# Minibinder substitutions against a *Rarobacter faecitabidus* HEPN domain

Target, the SAV-6107-like HEPN domain-containing protein (possibly one domain of it): MVELTQAEGAARVRPMRHVPVRRPGFDLVRRAEDELTAARSAEDAESAYIYGHLAALRYAAAVLAALGPALRRSRSKSVWVQLADRAPQFAHWAAIFEESSRTRSALEAGLAVDLSGDQVSRCLRNADEFGAEVTTFVDVLSHSGEASVPHWSRERFAS

Starting 79-residue binder: SLEELEKKIERLYKIRDDFESKAKKAIRSLKSKARKSKDPKEKASLEKQIASKKAAANAIMKKLDQIVFDANIEYILSE

Here is the predicted structure of the unmutated complex.
Amino acid sequence: MVELTQAEGAARVRPMRHVPVRRPGFDLVRRAEDELTAARSAEDAESAYIYGHLAALRYAAAVLAALGPALRRSRSKSVWVQLADRAPQFAHWAAIFEESSRTRSALEAGLAVDLSGDQVSRCLRNADEFGAEVTTFVDVLSHSGEASVPHWSRERFAS
Amino acid sequence: SLEELEKKIERLYKIRDDFESKAKKAIRSLKSKARKSKDPKEKASLEKQIASKKAAANAIMKKLDQIVFDANIEYILSE
């Protein structure tokens, strides 16, 4: 499904588009896809790895955005802990990318990292597979009209 | 910077939690008055005030929760 399933009327908005085009999870999925494309075109292994991991970060943020605000504060600022806690179906992806975040941090700091072609290929494949699952997840939520159904139906002060 | 974002997030949580605590306390006070009232008209008026207060508080909490959430997303993407 394309995000512009209808005719392109972007220059004319009155009163507004039928469905807000900017769903938070949807935008992040698009940005993650762009990052993964950049990773595939990167000139060196370090850049490919960094872009691939950043794509995974955006996919994880897309899941959280699709779920919407939580009523309780997360126990961690780590996106991977938050992902595993709020969307357990992605817990194995969270573990994979949490481990690889150390490698990304070292590469961004300019440290010497033994980075093999197999590690880069695996990172990009993992990000691609995770991204496909996230895209399906965001699509399902948007079509069921439940971007906040579980939490949206529960107010802090019940009537 | 990540440090500035962390401080911003902590401030936002405090603002939200303080508001929620005050709203909860105010609603509890109105409920107590309604339970103790012997005047049916006063009791009805207090129940309307409680409903109005809950609706207003829920609207503000929704905005605060969204603001906190957006700050957390910004932190994630700046990592």

The target site comprised a hydrophobic helical patch (including Leu28, Leu57, Leu64, Ala65 and Val79), a loop carrying Gly68, Pro69, Arg73 and Lys77, and the C-terminal stretch around Arg156 and Phe157. The binder presented two helices to it.

All structures and outcomes were computed, not measured experimentally. Each candidate carried substitutions in the incumbent, the best binder so far, and was compared with it.

## 1. Ala57Asp + Phe69Ser + Glu79Tyr

This candidate underperformed the starting design in silico. Binder Phe69 had covered target Leu64, Ala65, Gly68 and Pro69, whereas serine reached only Pro69. On the binder, Asp57 still lay against target Phe157 and Tyr79 made no lasting contact. The pose also shifted, and no single substitution could be blamed.

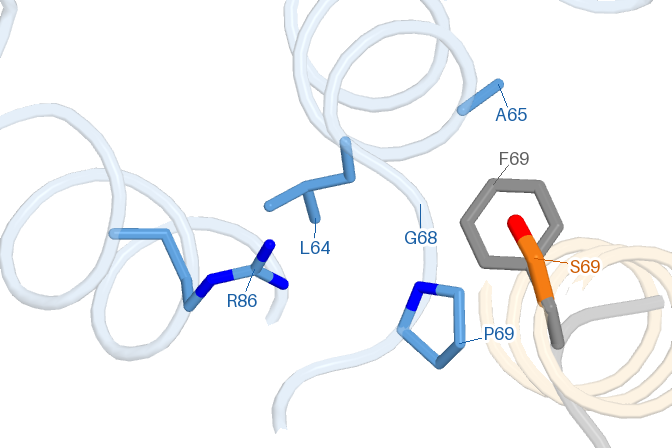
Phe69Ser near target Leu64, Ala65, Gly68 and Pro69, with the old side chain gray, the new one orange and target residues blue. Throughout, dashed lines are the polar contacts of just the one model drawn; a bond that most other predictions lack is treated as absent in the text.

## 2. Asn58Leu

Predicted binding was stronger with Asn58Leu. In helix 2, asparagine had hydrogen-bonded to the backbone of target Arg156 and Phe157. Leucine instead rested against both and Ser153, suggesting that nonpolar packing suited this spot better. Binder Lys31 gained hydrogen bonds to the nearby target backbone, while binder Lys54 lost its own. This candidate became the incumbent.

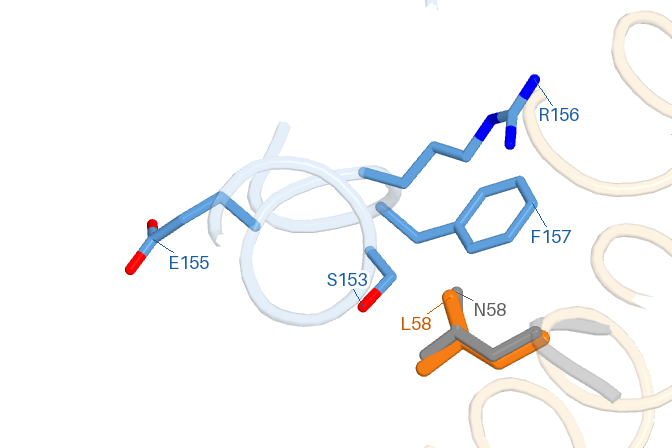
Asn58Leu beside target Ser153, Glu155, Arg156 and Phe157.

## 3. Tyr13Met

Computed binding went down sharply with Tyr13Met. The helix 1 tyrosine had lain against target Arg73, and the variant could not be placed reliably. A flexible methionine probably could not replace the flat ring as a support for arginine.

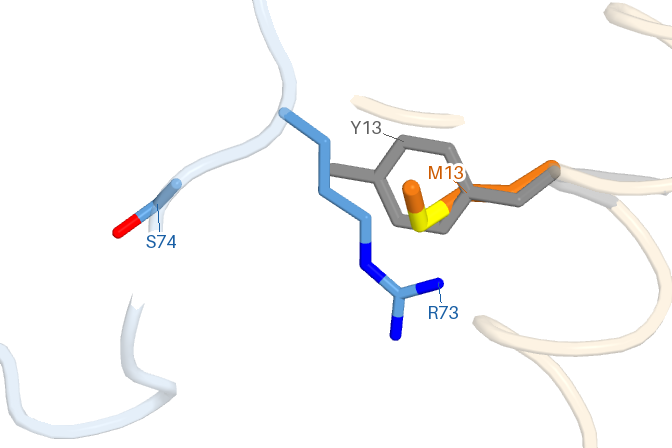
Tyr13Met laid onto the earlier design's pose, with target Arg73 and Ser74.

## 4. Arg16Glu

Arg16Glu reduced predicted binding. Binder Arg16 had sat near the like-charged target Arg156, while glutamate formed a salt bridge with target Arg73. Binder Asp17 also paired with Arg73, but binder Glu10 lost that pairing and binder Glu6 left target Lys77. The rearrangement may have offset the apparent improvement in charge.

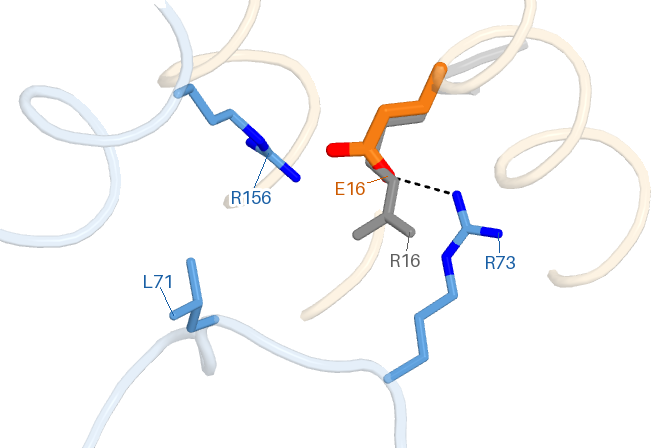
Arg16Glu with target Leu71, Arg73 and Arg156.

## 5. Glu79Phe

With Glu79Phe, predicted binding was much weaker. The binder's terminal glutamate had only grazed target Leu54, Leu57 and Arg104, and the variant had no dependable placement. Such light contacts did not explain so large a loss.

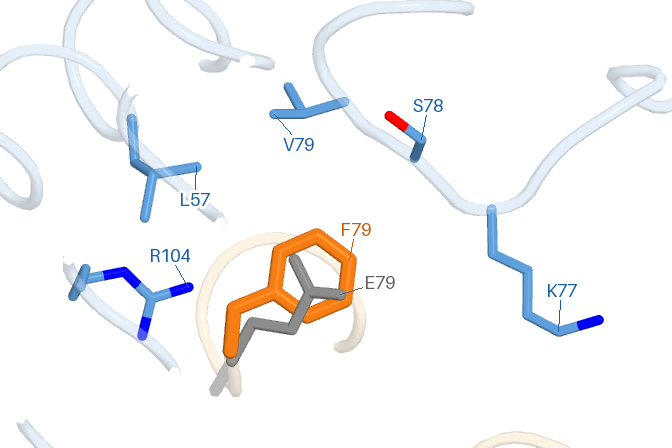
Glu79Phe near target Leu57, Val79 and Arg104.

## 6. Tyr13Glu

Tyr13Glu underperformed by a wide margin in silico. The glutamate formed a salt bridge with target Arg73, while binder Glu10 lost its bridge to that residue. An opposite charge was apparently no substitute for the ring's packing.

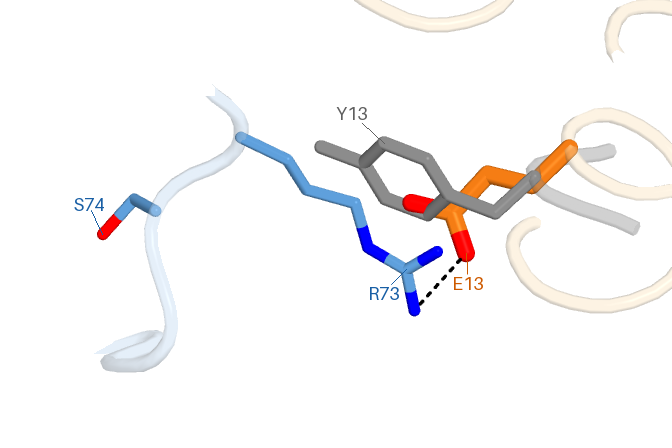
Tyr13Glu beside target Arg73 and Ser74.

## 7. Glu79Arg

Computed binding went down with Glu79Arg. The previously loose binder terminus hydrogen-bonded through its backbone to target Arg104, and binder Leu77 gained contact with target Arg58. Adding positive charge near these arginines may have outweighed those gains.

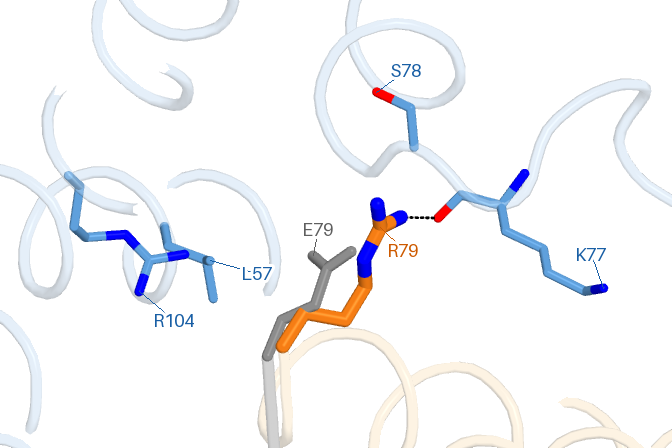
Glu79Arg near target Leu57, Lys77 and Arg104.

## 8. Glu10Tyr

Predicted binding was greatly reduced by Glu10Tyr, and the binder's position became uncertain. The helix 1 glutamate had formed salt bridges with target Arg73 and Lys77, which a neutral ring could not reproduce.

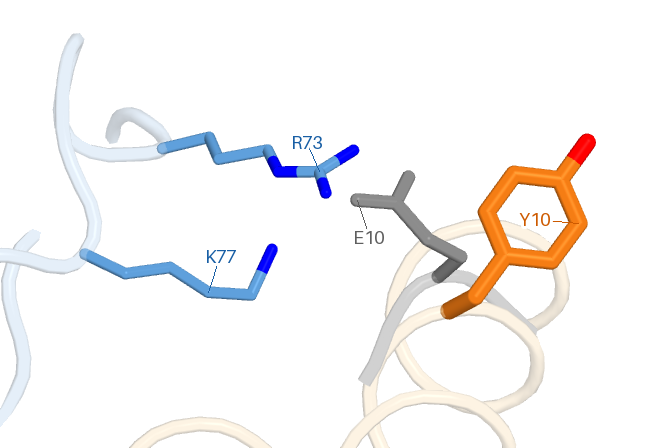
Glu10Tyr with target Arg73 and Lys77.

## 9. Tyr13Lys

Tyr13Lys gave far weaker predicted binding and no trustworthy model of the complex. Like methionine and glutamate, lysine lacked the ring that had met target Arg73, and its positive charge may also have repelled that arginine.

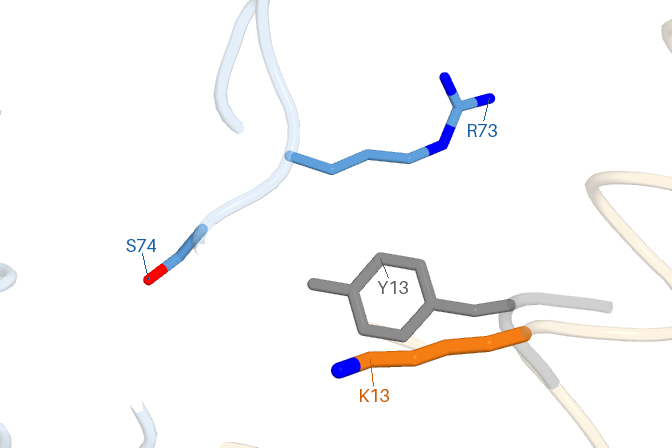
Tyr13Lys beside target Arg73 and Ser74.

## 10. Tyr13Lys + Lys24Arg + Phe69Leu

Computed binding went down steeply for this combination. Binder Lys13 merely brushed target Ser74, and binder Glu10 lost its bridge to target Arg73. Binder Arg24 preserved the contact with target Phe157, while binder Leu69 kept target Gly68 and Pro69 but not Leu64 or Ala65. Tyr13Lys had been very costly alone, so the effects of the other two remained unclear.

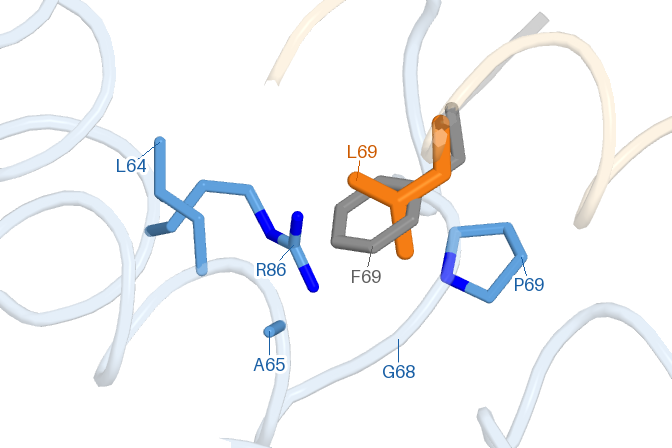
Phe69Leu near target Leu64, Ala65, Gly68 and Pro69.

## 11. Glu10Gln

The Glu10Gln candidate heavily underperformed in silico and could not be positioned with confidence. Glutamine resembles glutamate in size but is neutral. Together with the tyrosine result, this pointed to a need for negative charge facing target Arg73 and Lys77.

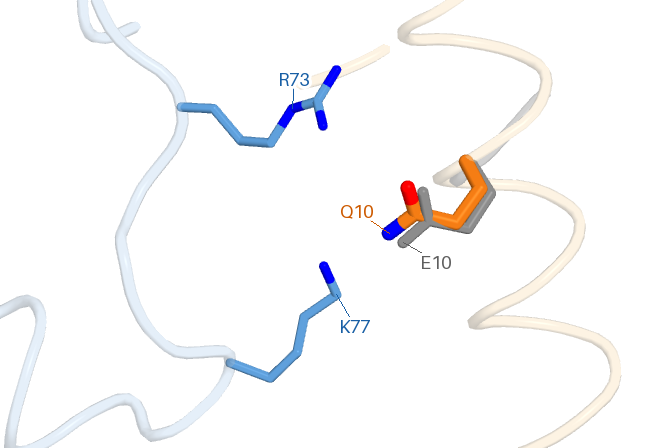
Glu10Gln with target Arg73 and Lys77.

## 12. Leu77Asp

Predicted binding was far weaker with Leu77Asp, and no reliable arrangement emerged. Near the end of helix 2, leucine had nestled against target Leu28. A shorter, charged side chain was probably a poor partner for that nonpolar surface.

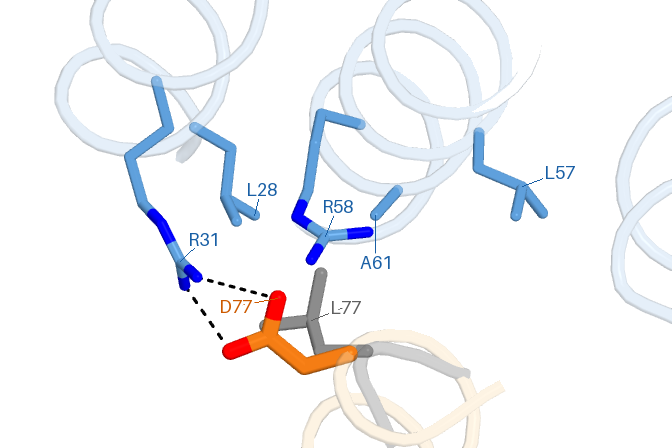
Leu77Asp near target Leu28, Leu57, Arg58 and Ala61.

## 13. Phe69His

Phe69His improved predicted binding. Histidine retained phenylalanine's contacts with target Gly68 and Pro69 and hydrogen-bonded to the backbone of target Leu64. Binder Ile73 took over the packing against target Leu64 and Ala65. A smaller, polar ring seemed to suit the accessible backbone where the target helix ended. This became the incumbent.

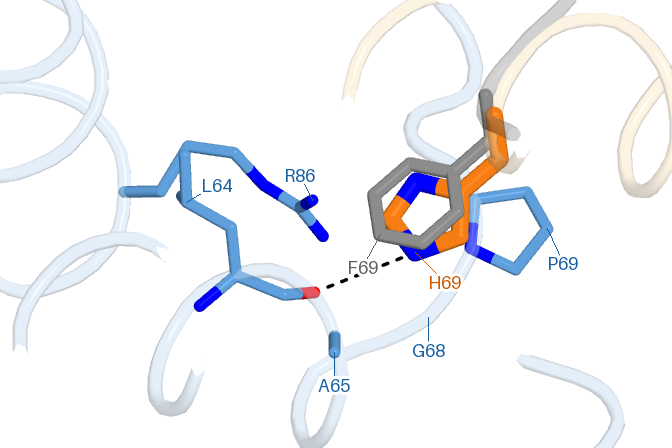
Phe69His near target Leu64, Ala65, Gly68 and Pro69.

## 14. Tyr13His + Leu77Phe + Glu79Asp

Predicted binding was severely reduced for this candidate, whose placement was unreliable. The original binder residues had met target Arg73, Leu28 and, faintly, Arg104, respectively. Losing Tyr13 was a plausible cause given earlier results, but none of these substitutions was tested alone.

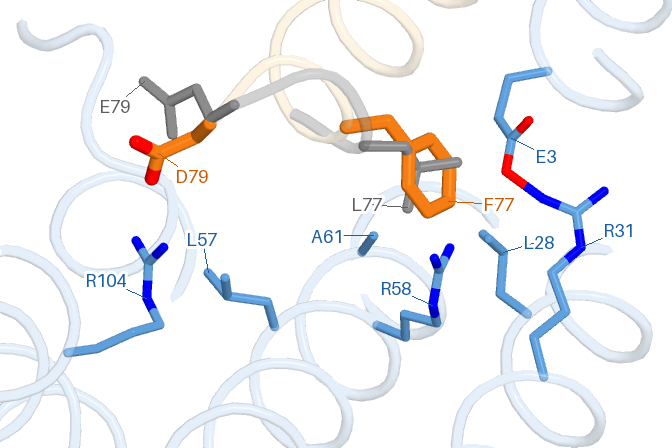
Leu77Phe and Glu79Asp near target Leu28, Leu57, Arg58 and Arg104.

## 15. Arg16Glu

On the His69 incumbent, Arg16Glu left predicted binding essentially unchanged. The like-charge approach to target Arg156 disappeared, and binder Glu16 and Asp17 again replaced Glu10 as partners of target Arg73. Binder His69 moved its hydrogen bond from target Leu64 to Gly68. Gains and losses appeared to balance, and the incumbent stayed.

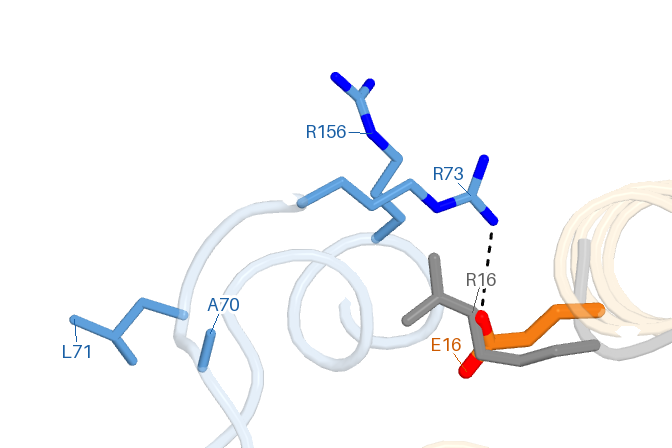
Arg16Glu with target Ala70, Leu71, Arg73 and Arg156.

## 16. Arg28Tyr + Ile73Val + Glu79Gln

These substitutions together weakened predicted binding. Binder Tyr28 lost arginine's faint contact with target Ser159, and binder Val73 only skimmed target Leu28 and Ala65, where isoleucine had sat firmly against Leu64 and Ala65. Binder Gln79 formed hydrogen bonds with target Lys77 and Arg104. Looser packing may have been responsible, though it was not isolated.

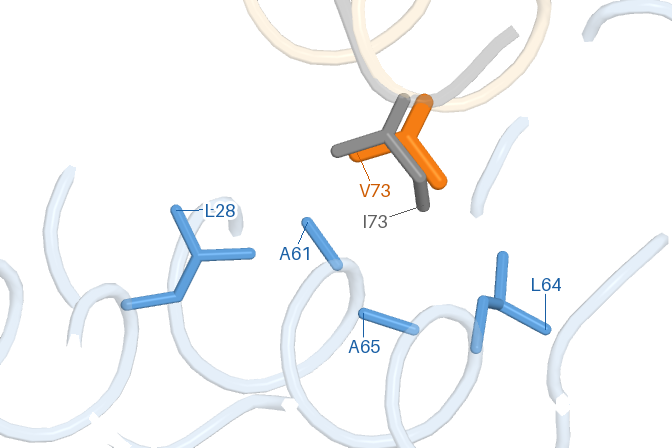
Ile73Val near target Leu28, Ala61, Leu64 and Ala65.

## 17. Glu6Ser + Arg16Glu + Glu79Gln

This candidate outperformed the incumbent in silico. Binder Ser6, like glutamate before it, only grazed target Lys77, and binder Gln79 remained lightly engaged. Binder Glu16 and Asp17 paired with target Arg73, while binder Glu10 switched from Arg73 to Lys77. That division of charged partners may have helped, but Arg16Glu alone had brought no gain, so the credit belonged to the combination. All three were carried forward.

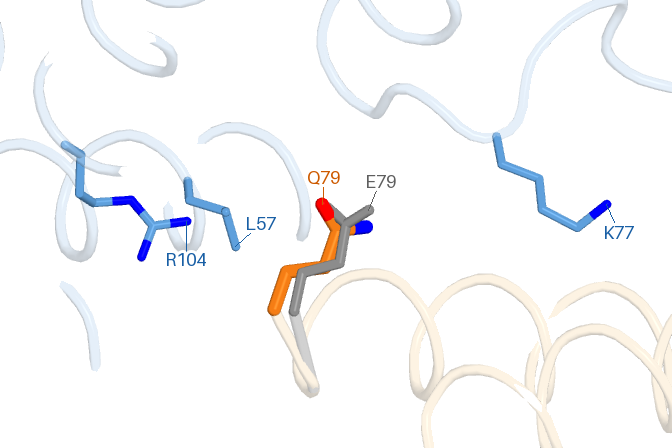
Glu79Gln near target Leu57, Lys77 and Arg104.

## The final design

Candidate 17 was the best overall, with a confidently modelled interface and much stronger predicted binding than the start. It carried Glu6Ser + Arg16Glu + Asn58Leu + Phe69His + Glu79Gln.

Final sequence: SLEELSKKIERLYKIEDDFESKAKKAIRSLKSKARKSKDPKEKASLEKQIASKKAAALAIMKKLDQIVHDANIEYILSQ

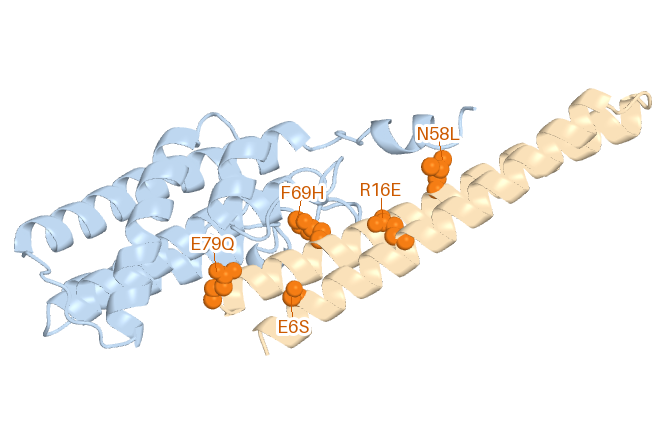
The final complex, with the target pale blue, the binder pale orange and side chains differing from the start as orange spheres.

## What the target wanted

At target Arg73 and Lys77, the predictions favored an acidic residue at binder position 10 and tyrosine at 13. Every replacement tried at either position came with a large predicted loss. Binder Glu16 and Asp17 completed this charged face, although Glu16 appeared in an improvement only alongside Ser6 and Gln79.

Around target Phe157, the predictions favored nonpolar leucine at binder position 58, supported in the model by binder Ala23, Ile27 and Ala57. Nearby, binder Glu20 paired with target Arg156.

Further along helix 2, they favored a polar ring, histidine, at position 69 against target Gly68 and Pro69. Aliphatic binder residues Ile73, Ile76 and Leu77 covered the target's hydrophobic patch.

The predictions argued against neutralizing binder Glu10, replacing Tyr13, putting aspartate at 77, or ending the binder with phenylalanine or arginine. A new salt bridge or hydrogen bond did not by itself ensure stronger predicted binding.